# A nanobody against a phage terminase small subunit

The binder covers a largely helical surface of the P27 family phage terminase small subunit from Finegoldia magna, where hydrophobic side chains mingle with polar ones. The structures are models, so read every outcome as computed rather than measured.

Target sequence: MIKTKDIKKYLLDNVEEQDPVTLEKIDRYIEFVEVLQMLLNTVKEVGVTTVTTNATQKFTKANPALAEINKLNTQLLNIERSFKFKEKDIEVERVELI

Starting nanobody: QVQLQESGGGLVQAGGSLRLSCAASGSDISNRAMGWYRQAPGKEREFVAGILVRGITYYADSVKGRFTISRDNDTVYLQMNSLKPEDTAVYYCAASAGFLLLYEPTVAYWGQGTQVTVSS

Backbone model:
């Protein structure tokens, strides 16, 4: 997957202005992406359900990380939509071809 | 609201090439992060390649240097060169809910998949 430092560089290069509010928003966005990565790793290691033991009883219930992933996904999307990006120029084919 | 249709899969010998296409229809598709996932039998679906609106591309380590993702408005391509038997999988086109992230939970739309089989 794309590294968070590369996402940050993309945002810095493409936002219309790097005013202090936008810079804080970029930093907050990156922090939330890092938390999302941690939660996704938790789901891989533990699974979508967990076993909870209370005294002599065992319970199976949804991994709480799934609910946090959903909340975070919504927050990330809201932050993304609030960025103001530079107008897309016609690309110079020789320079920007990937 | 958004529909993704893959094409270009098939059978190819090791060392060969294939080009996958993903035709997308629907509003705002040109602004979304787009990419490819693949799933081999008995394995979890894994990220292959992604492309952002402003031309940044990124790849799984296992395909870097062999695969090239590209984009033309509402069509996404995956050029696969130097194919290996371990590239055998169903390949899925993916469209993000947003324009930056292509983690599996951030994918809003999936294609139906196209089979790629690489024989030794």
């Amino acid at each position: 997957m794309i590294k968070t430092k590369d996402i940050k560089k993309y945002l810095l290069d493409n936002v219309e202005e790097q005013d202090p509010v936008t810079l804080e928003k970029i930093d907050r966005y990156i922090e939330f992406v890092e938390v999302l990565q941690m939660l996704l790793n938790t789901v891989k290691e533990v699974g979508v359900t967990t076993v909870t033991t209370n005294a002599t009883q065992k319970f199976t219930k949804a991994n709480p990380a799934l609910a946090e992933i959903n909340k975070l996904n919504t927050q990330l999307l809201n932050i993304e939509r609030s960025f103001k990006f530079k107008e897309k120029d016609i690309e110079v084919e020789r320079v920007e071809l990937i | 609201q958004v529909q993704l249709q893959e094409s270009g899969g098939g059978l190819v010998q090791a060392g060969g090439s294939l080009r996958l296409s993903c035709a997308a229809s629907g509003s705002d598709i040109s602004n979304r992060a787009m990419g490819w996932y693949r799933q081999a039998p008995g394995k979890e679906r894994e990220f292959v390649a992604g492309i952002l609106v402003r031309g940044i591309t990124y790849y799984a380590d296992s395909v870097k240097g062999r695969f090239t993702i590209s984009r033309d408005n509402d069509t996404v391509y995956l050029q696969m060169n130097s194919l290996k038997p371990e590239d055998t999988a169903v390949y899925y086109c993916a469209a993000s809910a947003g324009f930056l992230l292509l983690y599996e939970p951030t994918v809003a739309y999936w294609g139906q998949g196209t089979q790629v089989t690489v024989s030794s």

Numbering runs sequentially along each chain, without an antibody numbering scheme. Every substitution is in the binder, and each round is compared with the working design, the best so far.

## CDR3 and the target helices

Round 1. With phenylalanine 99 to tyrosine, leucine 101 to proline and leucine 102 to aspartate, does the binder become less sticky?

Prediction: Yes, much less, with no reliable pose. Binder Phe99 originally rests against target Glu80 and Phe85, and Leu101 against target Tyr29 and Val33. Added polarity or a proline-constrained backbone may disturb this packing.

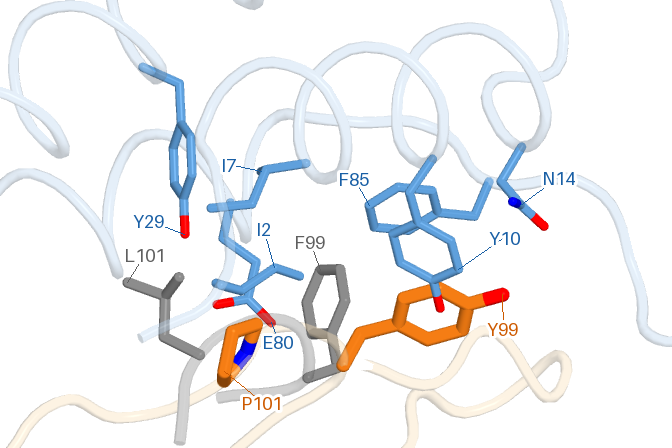
Phenylalanine 99 to tyrosine and leucine 101 to proline near target Tyr29, Glu80 and Phe85, with old side chains gray, new ones orange and target residues blue. In every panel, a dashed line is a polar contact in that particular model; the description keeps to bonds found in a majority of the models.

Round 2. What do arginine 54 to glycine, phenylalanine 99 to leucine, tyrosine 103 to phenylalanine and proline 105 to glutamate do to binding?

Prediction: They weaken it greatly, and placement becomes uncertain. The substitutions remove the side chains that hydrogen-bond to target Gln37 and the Lys86 backbone, and bring charge toward target Leu40 and Ile69. Any of these could contribute.

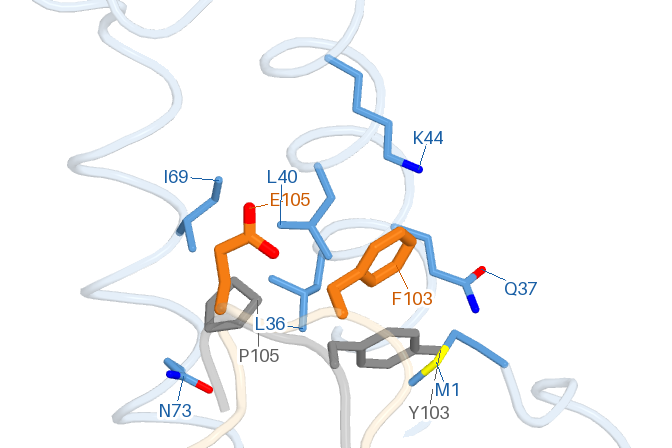
Tyrosine 103 to phenylalanine and proline 105 to glutamate, laid onto the earlier pose near target Gln37, Leu40 and Ile69.

Round 3. Does proline 105 to threonine improve binding?

Prediction: No, it makes binding worse. Threonine keeps proline's contacts with target Leu40 and Ile69 and the backbone hydrogen bond to target Asn73. Contacts therefore don't explain the loss, though a hydroxyl may suit this hydrophobic spot poorly.

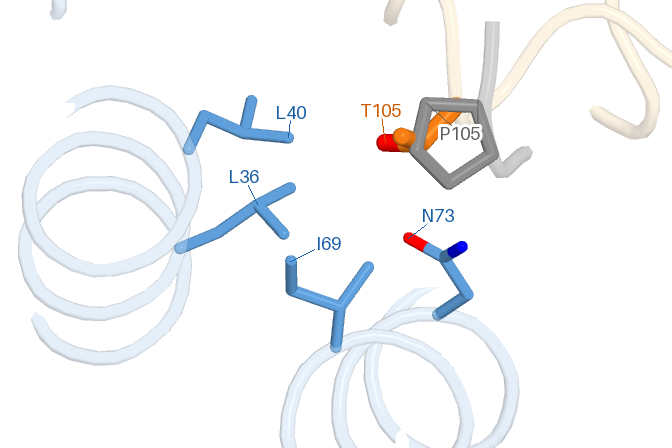
Proline 105 to threonine beside target Leu40, Ile69 and Asn73.

Round 4. Does tyrosine 103 to tryptophan do anything to binding at all?

Prediction: Yes, it weakens it sharply, leaving no dependable pose. The tyrosine nestles among target Met1, Val33, Leu36, Gln37 and Leu40, hydrogen-bonding to Gln37. Tryptophan lacks that hydroxyl and may be too bulky.

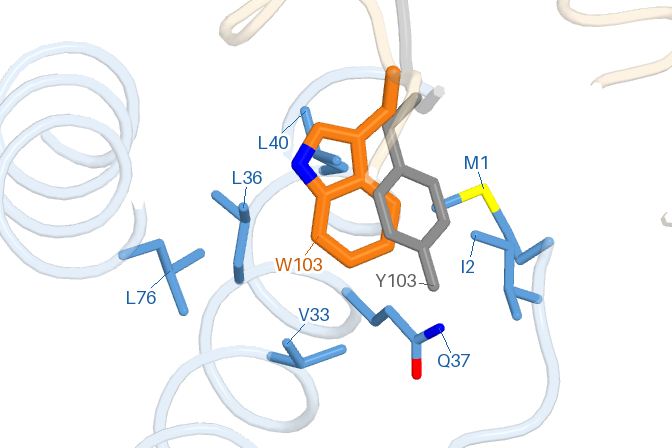
Tyrosine 103 to tryptophan among target Val33, Leu36, Gln37 and Leu40.

## CDR2 and the neighboring loops

Round 5. Would leucine 52 to methionine, arginine 54 to leucine, tyrosine 58 to phenylalanine and phenylalanine 99 to tyrosine help or hurt?

Prediction: Hurt, badly, with no trustworthy placement. Binder Leu52 and Arg54 normally lean on target Tyr10, and Tyr58 on target Met1 and Ile2. Leucine cannot replace arginine's hydrogen bond to the target backbone, which is one possible cause.

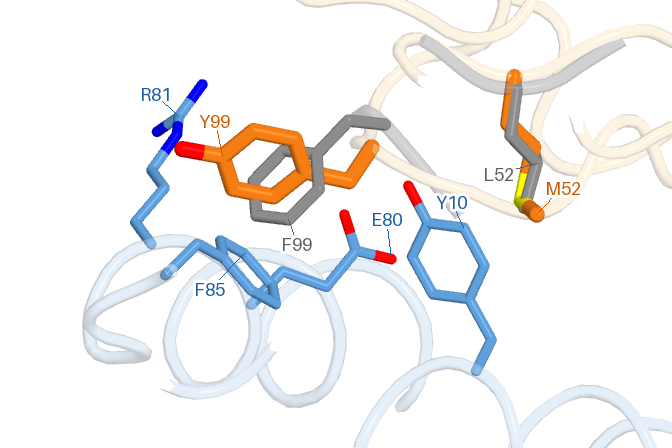
Phenylalanine 99 to tyrosine and leucine 52 to methionine, laid onto the earlier pose near target Tyr10, Glu80 and Phe85.

Round 6. Any binding penalty from isoleucine 56 to leucine?

Prediction: None; it's a bonus. This CDR2 residue keeps its contact with target Tyr10 and now also reaches target Ile2. Leucine branches farther from the backbone, which probably helps it span these hydrophobic side chains. Leu56 enters the working design.

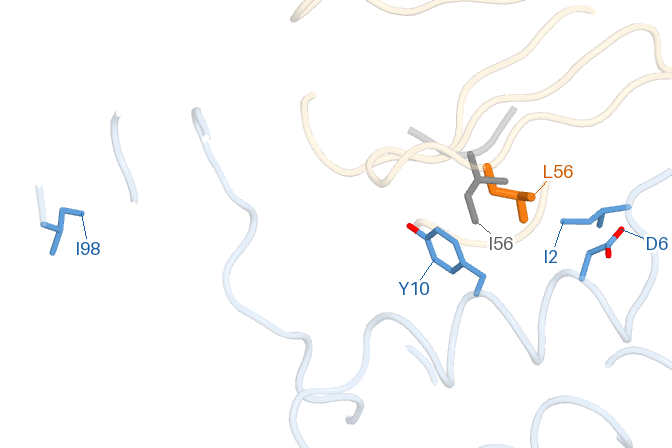
Isoleucine 56 to leucine near target Ile2, Asp6 and Tyr10.

Round 7. With arginine 32 to tyrosine, tyrosine 58 to phenylalanine, phenylalanine 99 to arginine and tyrosine 103 to phenylalanine, does the binder become less sticky?

Prediction: Yes, far less, and no convincing pose emerges. Binder Arg32, in CDR1, has no stable contact to lose. Arg99 might seem a partner for target Glu80, but any benefit fails to rescue a combination that also drops the hydroxyl bonding to target Gln37.

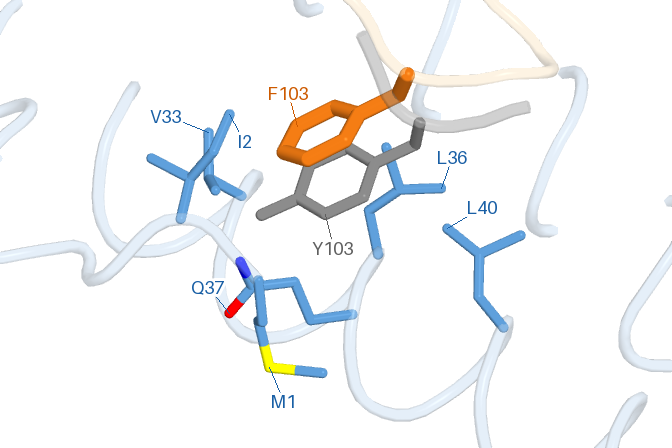
Tyrosine 103 to phenylalanine near target Val33, Leu36, Gln37 and Leu40.

## The surface around target Tyr29 and Glu80

Round 8. What do leucine 100 to phenylalanine, leucine 102 to methionine and tyrosine 103 to phenylalanine do to binding?

Prediction: They weaken it severely. The binder shifts, and residue 100 trades target Tyr10, Leu11 and Glu80 for Ile2 and Ile7. Met102 gains packing on target Met1 and Ile2, but Phe103 cannot hydrogen-bond to target Gln37. The ring at 100 may be too large for leucine's place.

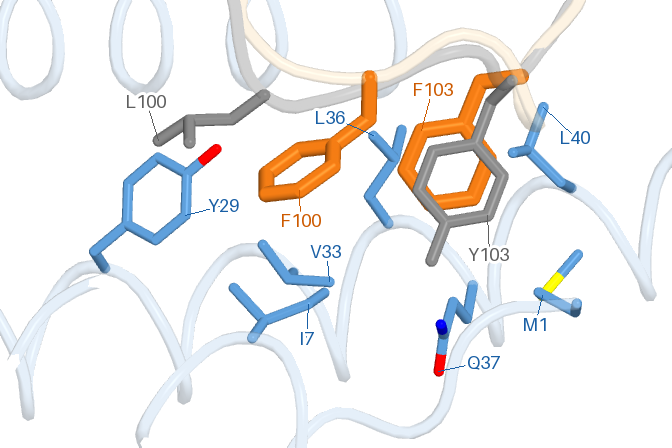
Tyrosine 103 to phenylalanine and leucine 100 to phenylalanine near target Ile7, Tyr29 and Gln37.

Round 9. Does glycine 98 to phenylalanine improve binding?

Prediction: No, it makes binding far worse. Where glycine only grazes the surface, the ring lies against target Asn73, Leu76, Leu77 and Glu80. However, binder Ala97 loses target Leu77, and binder Phe47 and Tyr58 lose target Met1. The loop may need glycine's compactness or flexibility.

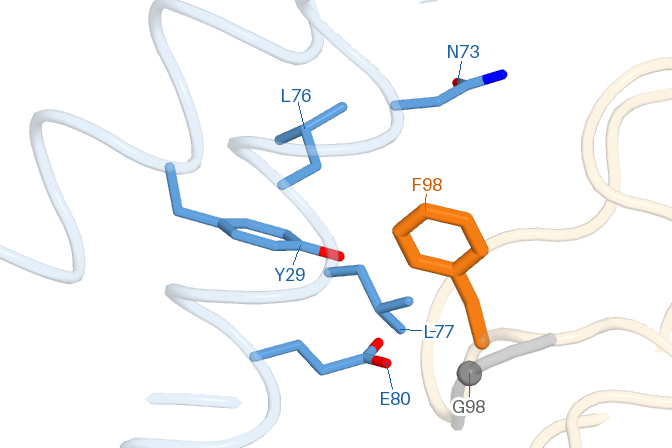
Glycine 98 to phenylalanine beside target Asn73, Leu76, Leu77 and Glu80.

Round 10. Do arginine 54 to glycine, alanine 97 to glutamine, phenylalanine 99 to leucine and proline 105 to glutamate do anything to binding at all?

Prediction: Yes, they weaken it drastically, leaving the pose unresolved. Glycine gives up arginine's packing on target Tyr10 and Asn14. Polar side chains also replace nonpolar ones facing target Leu77, Leu40 and Ile69, a plausible mismatch.

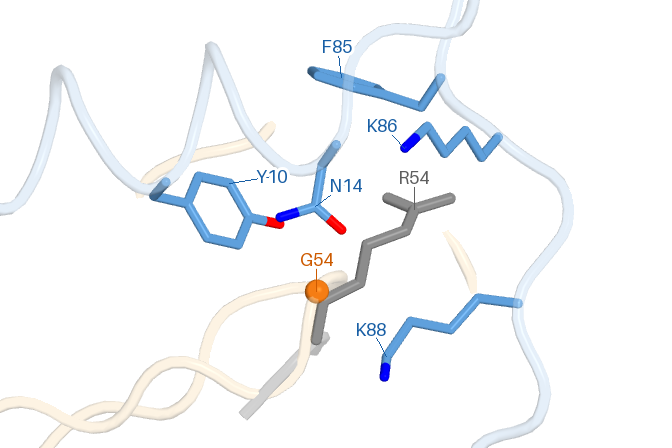
Arginine 54 to glycine near target Tyr10, Asn14 and Lys86.

## The surface around target Asn73

Round 11. Would aspartate 28 to threonine, phenylalanine 99 to leucine and threonine 106 to glutamine help or hurt?

Prediction: Help. Threonine 106 scarcely reaches the target, whereas the longer glutamine hydrogen-bonds to target Asn73 and packs against Leu77. Leu99 preserves the contacts with target Glu80, and residue 28 in CDR1 stays clear of the interface. Gln106 is a likely contributor, though it is not tested alone. All three substitutions carry forward.

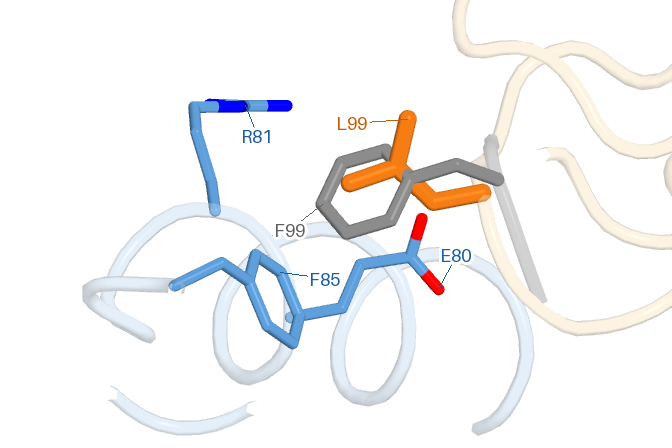
Phenylalanine 99 to leucine near target Glu80, Arg81 and Phe85.

Round 12. Any binding penalty from leucine 101 to isoleucine, proline 105 to phenylalanine and glutamine 106 to threonine?

Prediction: Yes, a heavy one. Phe105 touches more of the target, adding Leu36 and Asn73, but the binder moves. Ile101 loses target Val33, and Thr106 loses the hydrogen bond to target Asn73. The extra packing apparently cannot compensate.

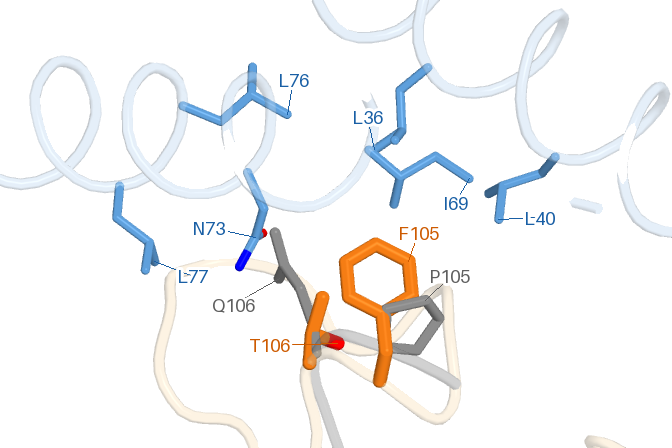
Proline 105 to phenylalanine and glutamine 106 to threonine near target Leu40, Ile69 and Asn73.

## The target loop beyond Glu80

Round 13. With arginine 54 to lysine, tyrosine 58 to isoleucine, leucine 100 to asparagine and tyrosine 103 to phenylalanine, does the binder become less sticky?

Prediction: Yes, much less. In a shifted pose, Lys54 forms salt bridges with target Glu87 and Asp89 but lacks arginine's bond to the Lys86 backbone. Asn100 hydrogen-bonds to target Tyr29 while surrendering leucine's packing, and Ile58 leaves target Ile2. Exposed salt bridges may be poor replacements for hydrophobic contact.

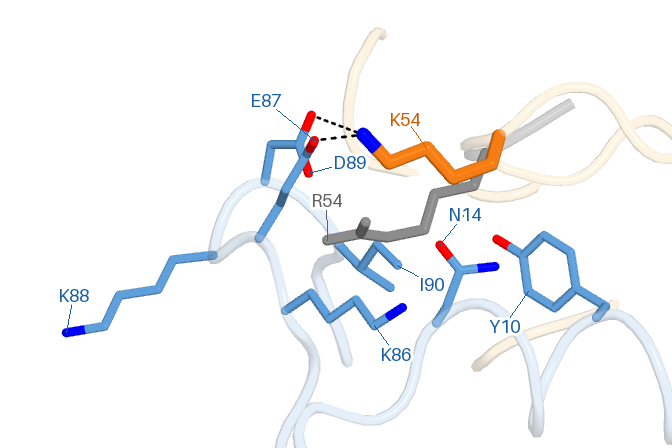
Arginine 54 to lysine near target Tyr10, Lys86, Glu87 and Asp89.

Round 14. What do valine 53 to proline, leucine 99 to phenylalanine, tyrosine 103 to threonine and proline 105 to leucine do to binding?

Prediction: They strengthen it. The binder repositions, and Phe99 settles among target Leu11, Tyr29, Glu80, Phe83 and Phe85, while binder Leu100 exchanges target Tyr10 and Leu11 for Ile7. The Pro53 backbone hydrogen-bonds to target Lys88. Thr103 retains only target Leu40, and Leu105 only target Ile69. The better-enclosed ring may outweigh those losses, but credit belongs to the set, which joins the working design.

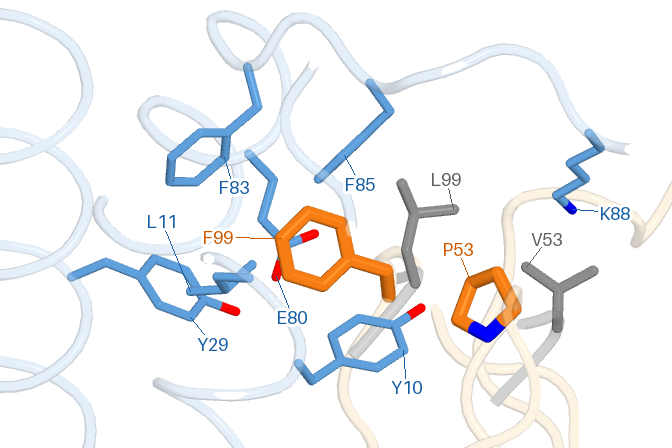
Leucine 99 to phenylalanine and valine 53 to proline near target Leu11, Tyr29, Phe83, Phe85 and Lys88.

Round 15. Does phenylalanine 99 to tyrosine improve binding?

Prediction: No, it makes binding worse. Tyrosine keeps target Glu80 and Phe85 but loses Leu11, Tyr29 and Phe83. Its hydroxyl probably keeps the ring from entering this hydrophobic pocket fully.

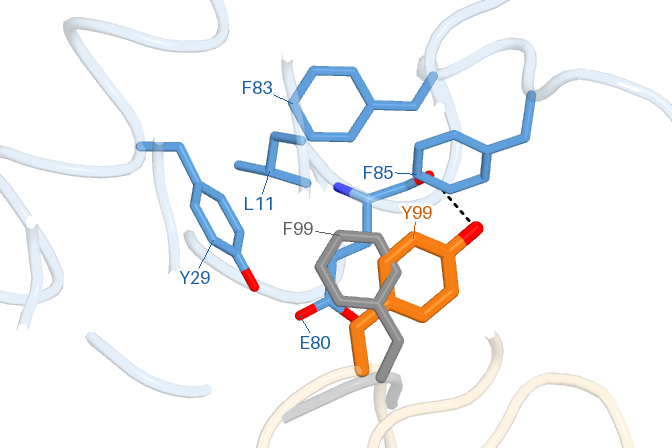
Phenylalanine 99 to tyrosine near target Leu11, Tyr29, Phe83 and Phe85.

Round 16. Does phenylalanine 99 to lysine do anything to binding at all?

Prediction: Yes, it weakens it greatly. Lysine loses the same pocket contacts as tyrosine and forms no salt bridge with target Glu80, although the backbone hydrogen bond survives. The steeper loss may reflect a flexible, charged chain in hydrophobic surroundings.

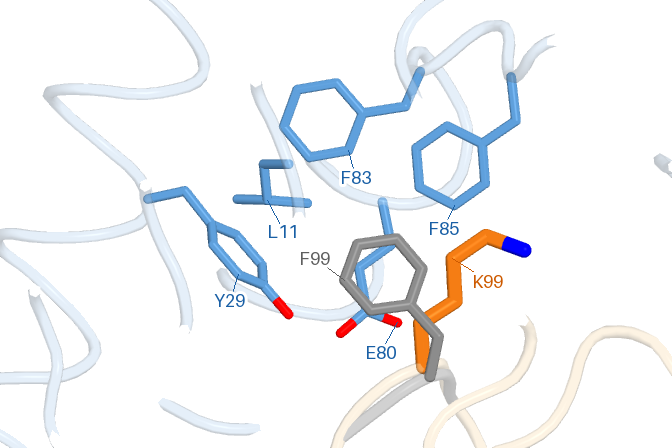
Phenylalanine 99 to lysine near target Tyr29, Glu80, Phe83 and Phe85.

## The whole interface

The best design comes from round 14 and is predicted to bind far better than the start, with a confidently modeled interface. It carries Thr28, Pro53, Leu56, Thr103, Leu105 and Gln106, with the original Phe99 restored.

Final nanobody: QVQLQESGGGLVQAGGSLRLSCAASGSTISNRAMGWYRQAPGKEREFVAGILPRGLTYYADSVKGRFTISRDNDTVYLQMNSLKPEDTAVYYCAASAGFLLLTELQVAYWGQGTQVTVSS

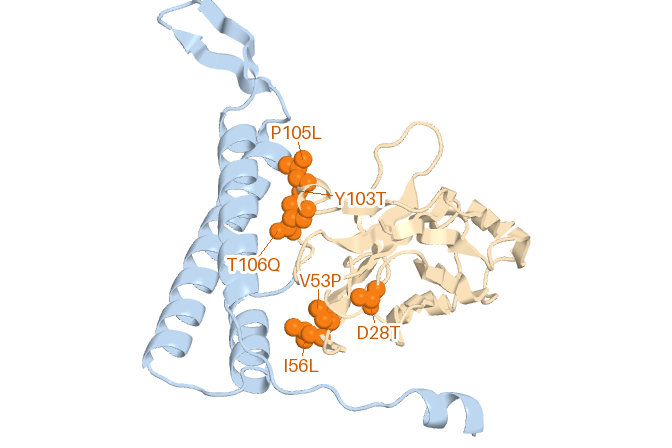
The final complex, with the target pale blue, the binder pale orange and side chains that differ from the start as orange spheres.

The predictions favor phenylalanine at binder position 99, filling the pocket of target Leu11, Tyr29, Phe83 and Phe85 while its backbone bonds to Glu80. They also favor leucine at 56, spanning target Ile2 and Tyr10, and a compact glycine at 98.

Support is less direct for arginine at 54, which bonds to the target Lys86 backbone, leucine at 100 against target Ile7 and Tyr29, and glutamine at 106, whose amide reaches target Asn73. The same holds for Pro53 beside target Lys88, and for Thr103 and Leu105 against target Leu40 and Ile69.

The models argue against a hydroxyl or charge at 99, bulky rings at 98, tryptophan at 103 and threonine at 105. Additional contacts are not enough when they displace packing elsewhere.